Covering a Greasy Patch on YciE, One Change at a Time

The surface to be covered here lies on a bundle of helices. It is mostly nonpolar, built from leucine, valine, alanine and isoleucine side chains, with a short loop at one edge and a few polar or charged residues around it. It belongs to the ferritin-like metal-binding protein YciE from Granulicella, possibly as one domain of the full protein. The binder is a small helical protein of 89 residues. Structures and binding outcomes alike are model predictions, and experiments might show something different.

Target sequence: MNPDLTTYLHDHLAGANAAIEVIGLLQKHSGEPVLVSFLTSLLIEVQEDKLTLEKLLSSLSLGPSTLKDSAAWVGSQVVSLKVRGGKNAFGAFEGLEFLSLGIQGKLHLWKALERSVACGGVQDKPDFRLLIERAEVQHRNVEDLRLALATIAL
Starting binder sequence: MKSRAFRRLKEKIRELIRQGFSPDTIYLAVLLLVSFFADDDDDDEEDREERERLVRFFRRHERRFRRVERDGERFLRELFRLLDEEERR

Here is the predicted structure of the unmutated complex.
């Protein structure tokens, strides 16, 4: 059992949970159908990617993380966004920045796991090529929106 | 007397177009901006009044925007047409 792989996967799982919370904060102000559709589609995909990661953890027989400090850092970012994220366009911009960085981290995760010998041997191995392509689209969509919002809100 | 908010929004959208953002991205960005206006508590009263004018404008034309909601290019054309009408009043 590789404790560094366990830590790496659990840190990214905590990141996925934080991303889900941030999408929820943005959804609180989303009454318009096209914005609802965008945020709901993103949420569904992030939840599916989280499930893929959870199944991979199970297939590797990896236990829950005992390292609180990584989860604490992610938790503090989400709490900070909860205080500001529902108040104005700048809070929405910060939420999008957190998501953009988180999706980029997920992209790095899939690229690293594609190279992992341990992950290569699991039953029902994820299609990392498709996960990478999906994360690239997610990042482009979120980052484009973030930069457009920067132009009109900042 | 014409509202500064509508002129400023048109200018911001023209800048997004100049920078090469797609109409769909511009649409989402405008919706986010308007969706968060009501919760902004750090602005002076004049800026608040201008933002409230924008919120009322989007509510008044909600049915028109819903008809084009899945087409950012049509949304932008309809938005500019309605903003031009508002400036003539």

On the target, the patch has three parts. One runs from Leu26 through Glu32 to Phe38, another is centered on Lys87, Asn88 and Ala92, and the third is the stretch from Asp144 to Ala153. The binder faces them mainly with its first two helices and the loops that follow each. Every variant below is compared with the template, meaning the best design so far. At the outset that is the starting design, for which the model found no settled placement on the target.

With serine 3 to alanine and alanine 38 to glycine, the binder is expected to bind more tightly, and this variant became the template. Residue 3, in the first helix, makes no steady contact with the target. Gly38, in the loop after the second helix, only grazes the target's Lys87. Without a reliable earlier pose to compare, the contacts do not explain the gain.

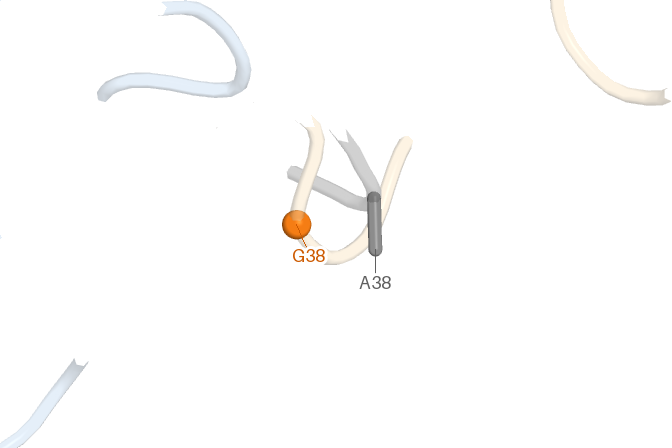
Close-up of alanine 38 to glycine, with the old side chain in gray, the new one in orange and the target in blue; no target residue is close enough to be drawn. Each close-up shows one of several predicted models, with close polar atoms joined by dashes; the text counts only contacts that most of the models share.

What phenylalanine 21 to serine and aspartate 40 to tryptophan produce together, where the target is concerned, is predicted to be far weaker binding. The template stayed as it was. Phe21, in the loop between the first two helices, had rested against the target's Leu147 and Ala148, while Asp40 merely brushed Lys87. The variant has no dependable pose. Small, polar serine probably gives up much of the nonpolar contact at 21, though the two changes were not separated.

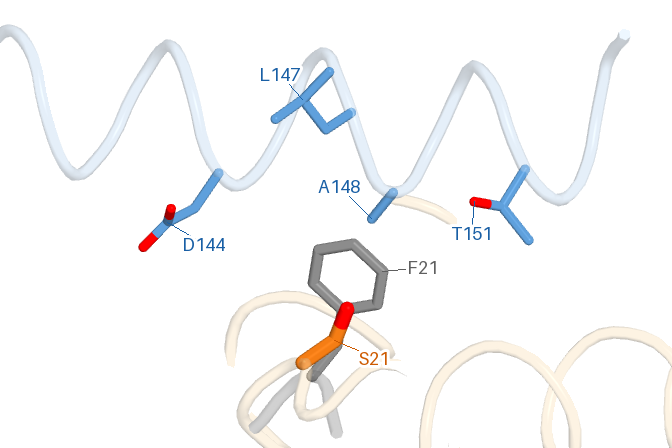
Close-up of phenylalanine 21 to serine, with the target's Asp144, Leu147, Ala148 and Thr151.

Taken as a set, phenylalanine 21 to tyrosine, tyrosine 27 to asparagine and leucine 31 to methionine may well bind the target less tightly than the template, which was kept. Tyr21 held on to Leu147 and Ala148 and added Asp144. In the second helix, Asn27 barely reached Val34, which Tyr27 had covered, and Met31 kept Glu32 but lost Leu35. Elsewhere, the binder's Leu33 gained Ala153 and its Glu69 lost Val34. The thinner contact at 31 may have contributed.

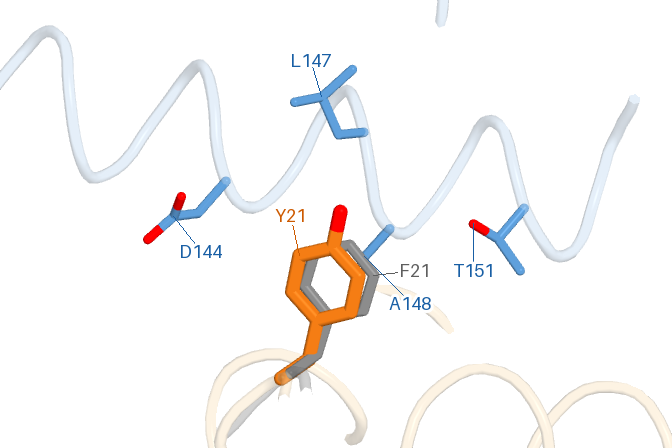
Close-up of phenylalanine 21 to tyrosine, with the target's Asp144, Leu147, Ala148 and Thr151.

Introducing glutamate 15 to aspartate, leucine 28 to methionine and glutamate 62 to serine into the binder is predicted to lower its affinity for the target, so the template did not change. Asp15 still touched Thr151, as Glu15 had, and residue 62, in the third helix, had no steady contact either way. Leu28, in the second helix, had met Val34, Leu35, Phe38 and Leu145; Met28 lost the last of these. Leu33 again gained Ala153 and Glu69 lost Val34. The missing Leu145 contact is a possible reason, not a proven one.

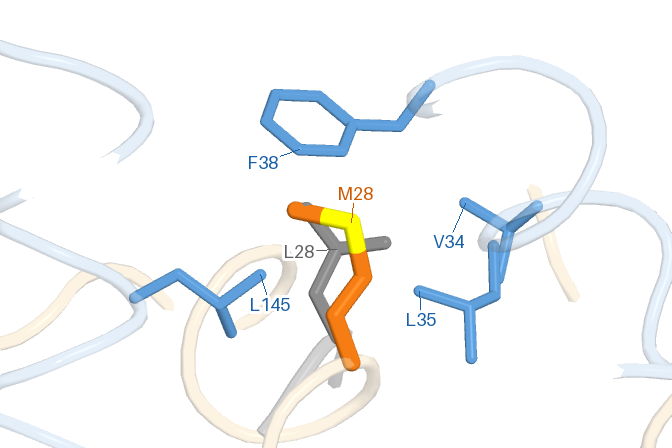
Close-up of leucine 28 to methionine, with the target's Val34, Leu35, Phe38 and Leu145.

For glutamine 19 to asparagine, leucine 28 to tryptophan and phenylalanine 37 to leucine, the variant is predicted to bind far less strongly than the template, which stood. Gln19, at the end of the first helix, had hydrogen-bonded to Thr151. Leu28 had its four nonpolar neighbors, and Phe37 only skimmed Lys87. No reliable pose shows what replaced these contacts. Tryptophan's bulk may be too much at 28, but any of the three changes could be responsible.

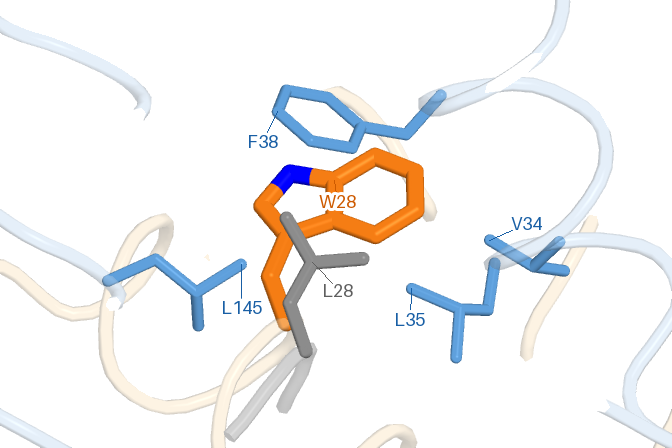
Close-up of leucine 28 to tryptophan, with the target's Val34, Leu35, Phe38 and Leu145.

With phenylalanine 21 to leucine, phenylalanine 36 to isoleucine and glutamate 62 to arginine, the binder is expected to bind much less tightly, and the template was retained. Phe36, in the loop after the second helix, had sat against Leu26, His29, Asn88 and Ala92, with a backbone-to-backbone hydrogen bond to Asn88. Phe21 had covered Leu147 and Ala148, and Glu62 had touched nothing steadily. The new pose is unclear. Replacing two aromatic rings with smaller side chains probably cost nonpolar contact.

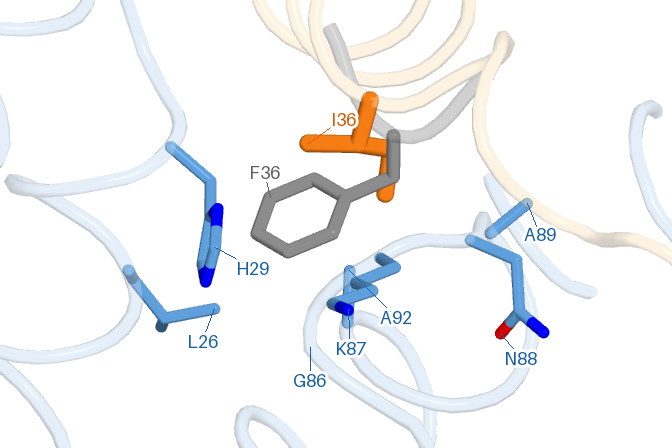
Close-up of phenylalanine 36 to isoleucine, with target residues including Leu26, His29, Asn88, Ala89 and Ala92.

What leucine 31 to glutamate and serine 35 to valine produce, where the target is concerned, is predicted to be far weaker binding, leaving the template in place. Leu31 had lain against the target's Glu32 and Leu35. Ser35, one turn further along the second helix, had made only light contact with His29, Ser30, Gly31 and Leu35. The variant's own contacts cannot be read with confidence. A glutamate at 31 would bring negative charge toward the target's Glu32, a likely penalty.

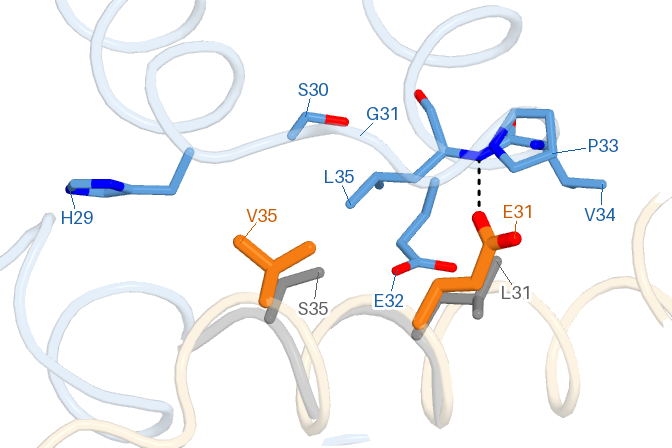
Close-up of leucine 31 to glutamate and serine 35 to valine, with the target's His29, Ser30, Gly31, Glu32, Pro33, Val34 and Leu35.

Taken together, tyrosine 27 to tryptophan, leucine 28 to valine and aspartate 40 to tryptophan may well bind the target far less tightly than the template, which was not replaced. Tyr27 had rested on Val34, Leu28 on Val34, Leu35, Phe38 and Leu145, and Asp40 had just met Lys87. No trustworthy pose emerged for the variant. Valine is shorter than leucine and probably covers less at 28, but the changes cannot be told apart.

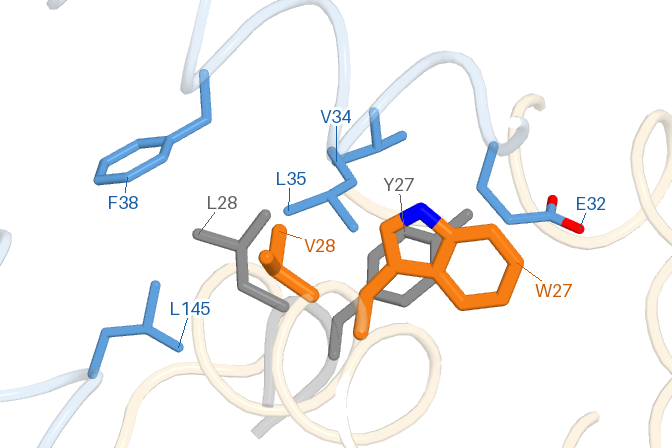
Close-up of tyrosine 27 to tryptophan and leucine 28 to valine, laid onto the earlier design's pose, with the target's Glu32, Val34, Leu35, Phe38 and Leu145.

Introducing lysine 12 to glutamate, leucine 33 to phenylalanine and glutamate 62 to aspartate into the binder is predicted to lower its affinity for the target, and the template held. Lys12, in the first helix, had used its side chain to hydrogen-bond to the backbone of Ile152 while also lying against that residue. Leu33, in the second helix, met Ile152 too, and Glu62 had no steady partner. The variant's pose is uncertain. The larger ring at 33 may crowd Ile152, though the reversed charge at 12 is an equally open explanation.

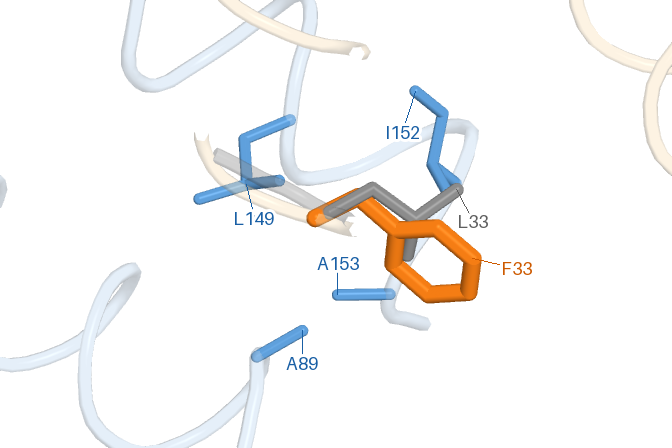
Close-up of leucine 33 to phenylalanine, with the target's Ala89, Leu149, Ile152 and Ala153.

For alanine 29 to isoleucine, a single change, the variant is predicted to bind far less strongly than the template, which remained. Ala29, in the second helix, had sat against the target's Ala148, small side chain to small side chain. With isoleucine the model no longer found a settled pose. The added bulk probably does not fit there.

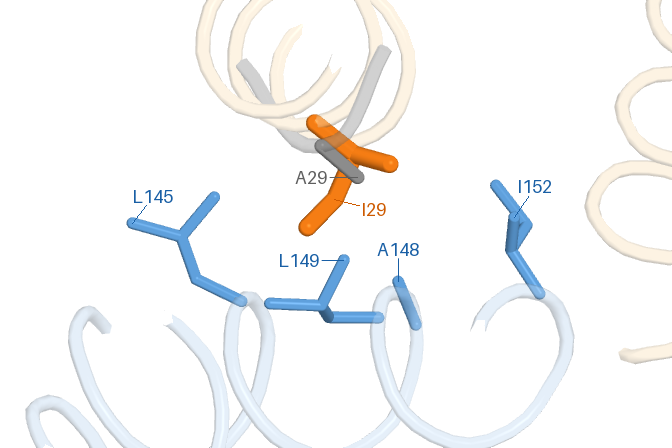
Close-up of alanine 29 to isoleucine, with the target's Leu145, Ala148, Leu149 and Ile152.

With leucine 16 to alanine alone, the binder is expected to bind more tightly, and the variant became the new template. Leu16, in the first helix, had covered Ala148, Thr151 and Ile152; Ala16 kept only Thr151. Around it, Ala29 gained Leu149 and the binder's Val30 gained Ile152, while Lys12 lost its hydrogen bond and Leu28 lost Leu145. The smaller side chain probably made room for these neighbors to resettle.

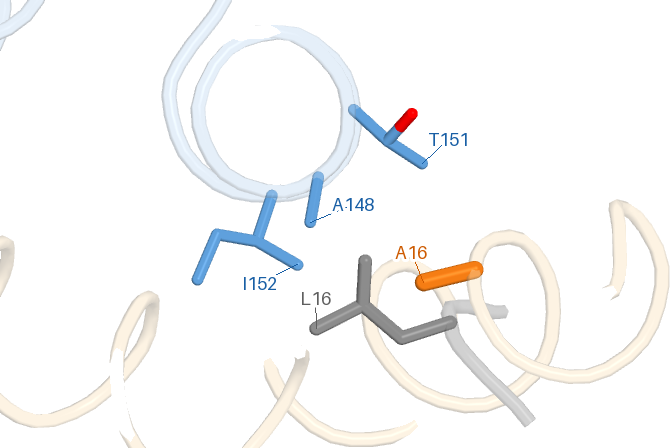
Close-up of leucine 16 to alanine, with the target's Ala148, Thr151 and Ile152.

What leucine 28 to arginine and phenylalanine 36 to tryptophan produce, where the target is concerned, is predicted to be weaker binding, so the template was left alone. Arg28 lost Val34 and Leu35, kept Phe38 and touched Leu145. Trp36 stayed near Leu26, His29 and Ala92 and gained side-chain contact with Ala89, but lost Asn88 and the loop's backbone hydrogen bond to Ala89. A charged side chain among nonpolar ones at 28 is a likely cost.

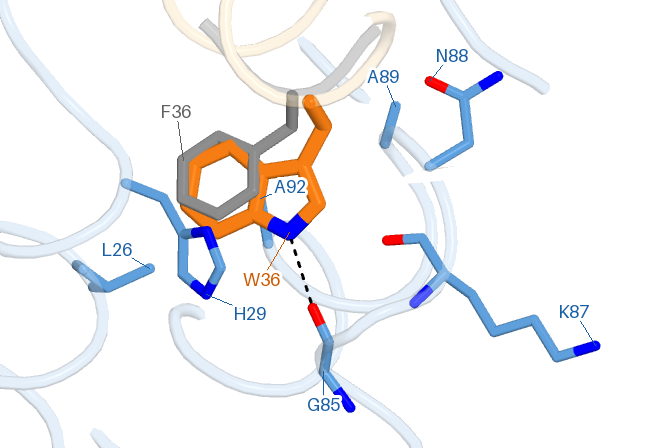
Close-up of phenylalanine 36 to tryptophan, with target residues including Leu26, His29, Asn88, Ala89 and Ala92.

Taken as one variant, lysine 12 to asparagine, glycine 72 to proline and glutamate 78 to valine may well bind the target more tightly than the template, and it took over that role. Asn12 touched Ile152, as Lys12 had, and its side chain added a hydrogen bond to that residue's backbone. Residues 72 and 78, in the fourth helix, had no steady contact before or after. Ile13 and Ala16 gained Ile152 and Leu28 regained Leu145, while Val30 and Leu33 lost Ile152. The new hydrogen bond may have helped, but the change at 12 was not tested alone.

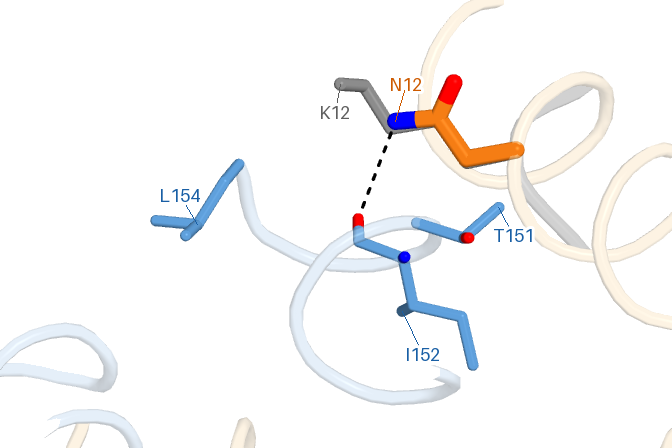
Close-up of lysine 12 to asparagine, with the target's Thr151, Ile152 and Leu154.

Introducing tyrosine 27 to glutamine, leucine 32 to isoleucine and phenylalanine 37 to serine into the binder is predicted to raise its affinity for the target, and the template was updated. Gln27 only skimmed Val34, where Tyr27 had lain against it. Ile32, in the second helix, kept Leu35, Leu145 and Leu149, and Ser37 still just reached Lys87. Elsewhere, Leu33 gained Ala153, Glu69 gained Val34, and Phe36 gained a backbone-to-backbone hydrogen bond with Ala89. That extra contact may account for the gain, but which change brought it is unknown.

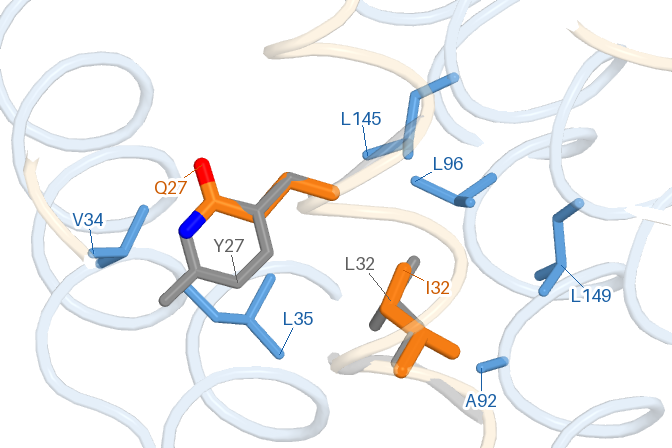
Close-up of tyrosine 27 to glutamine and leucine 32 to isoleucine, with the target's Val34, Leu35, Ala92, Leu96, Leu145 and Leu149.

For isoleucine 32 to phenylalanine and phenylalanine 36 to leucine, the variant is predicted to bind less strongly than the template, which carried on unchanged. Phe32 lost Leu149 but reached Leu26, Leu39, Ala92 and Leu96 as well as Leu35 and Leu145. Leu36 kept His29, Gly86, Asn88 and Ala92, yet lost Leu26 and the backbone hydrogen bond to Ala89. Those losses at 36 may outweigh the wider contact at 32.

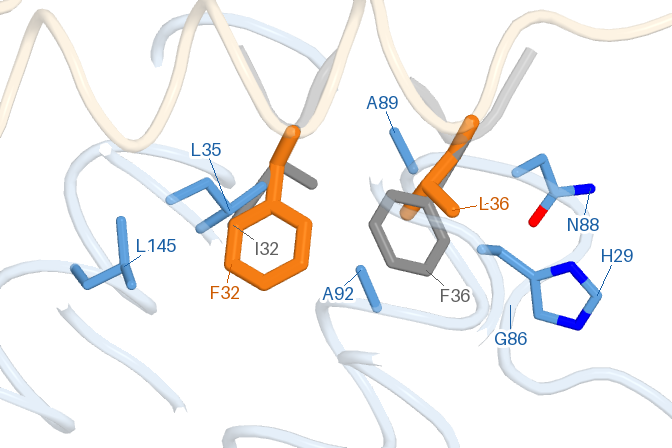
Close-up of isoleucine 32 to phenylalanine and phenylalanine 36 to leucine, with target residues including His29, Leu35, Asn88, Ala89 and Leu145.

With leucine 31 to phenylalanine alone, the binder is expected to bind about as tightly, and the template was kept. Phe31 met the same three target residues as Leu31: Glu32, Val34 and Leu35. One nonpolar side chain stood in for another, which probably explains the even result.

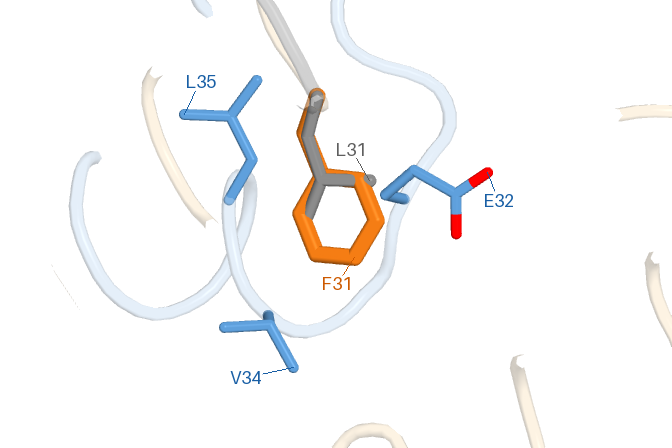
Close-up of leucine 31 to phenylalanine, with the target's Glu32, Val34 and Leu35.

What glutamate 69 to alanine produces by itself, where the target is concerned, is predicted to be essentially unaltered binding, and the template stayed. Glu69, in the loop before the fourth helix, had lain against Val34 with its negative charge close to that of the target's Glu32. Ala69 hardly reached Val34. Losing contact while removing a like-charge clash may roughly cancel out.

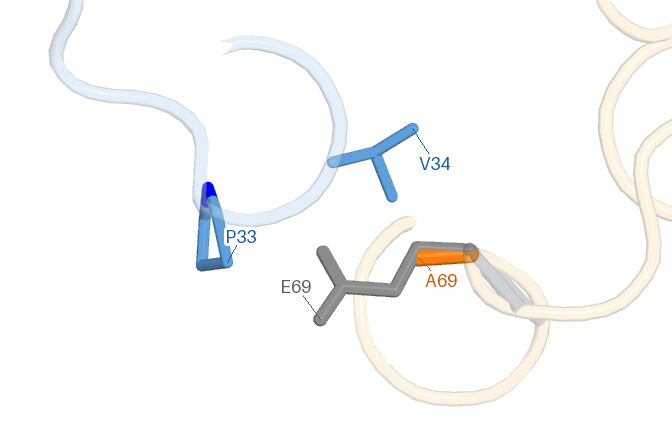
Close-up of glutamate 69 to alanine, with the target's Pro33 and Val34.

The best design overall is therefore the template formed by the glutamine 27, isoleucine 32 and serine 37 variant, which also carries alanine 3, asparagine 12, alanine 16, glycine 38, proline 72 and valine 78. It is predicted to bind far better than the starting design, and its modelled pose is a confident one.

Final binder sequence: MKARAFRRLKENIREAIRQGFSPDTIQLAVLILVSFSGDDDDDDEEDREERERLVRFFRRHERRFRRVERDPERFLRVLFRLLDEEERR

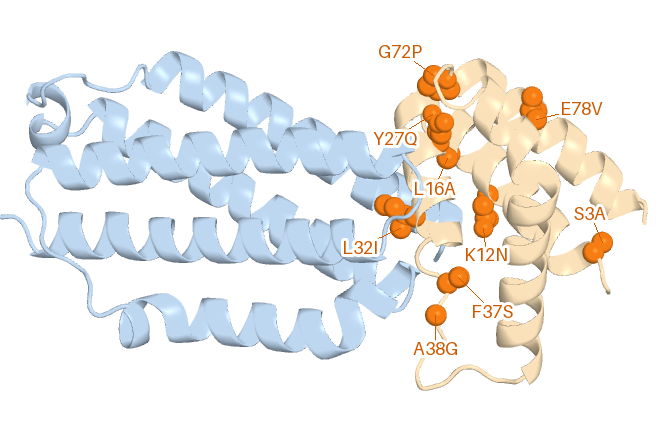
The whole final complex, with the target in pale blue, the binder in pale orange and the side chains that differ from the start shown as orange spheres.

What this target wants, as far as the predictions go, is a nonpolar second helix flanked by two phenylalanine-bearing loops. Leucine is favored at 28, against Val34, Leu35, Phe38 and Leu145: methionine, tryptophan, valine and arginine all appeared in weaker variants, though never alone. Position 31 wants a nonpolar side chain, with leucine and phenylalanine about equal; glutamate, near the target's Glu32, looks risky. Isoleucine serves well at 32.

Small side chains suit the places where the helices sit close to the target. Alanine at 16 helped by itself, and isoleucine at 29 hurt badly by itself, which makes these the clearest lessons here. Phenylalanine is favored at 21, facing Leu147 and Ala148, and at 36, facing Leu26, His29 and Ala92, since every replacement tried at either position came in a weaker variant, always alongside other changes. The loop's backbone hydrogen bonds to Lys87 and Ala89 also seem worth preserving.

Near Thr151 and Ile152, polar side chains have a place: glutamine at 19, and asparagine at 12, which can hydrogen-bond to the backbone of Ile152. Tryptophan at 40 is best avoided for now, having appeared only in two much weaker variants. Position 27 remains unsettled, because glutamine came with a gain and asparagine with a loss. Glutamate 69 appears dispensable, and the changes at 3, 72 and 78, which lack steady contact with the target, came with gains that contacts alone cannot assign to them.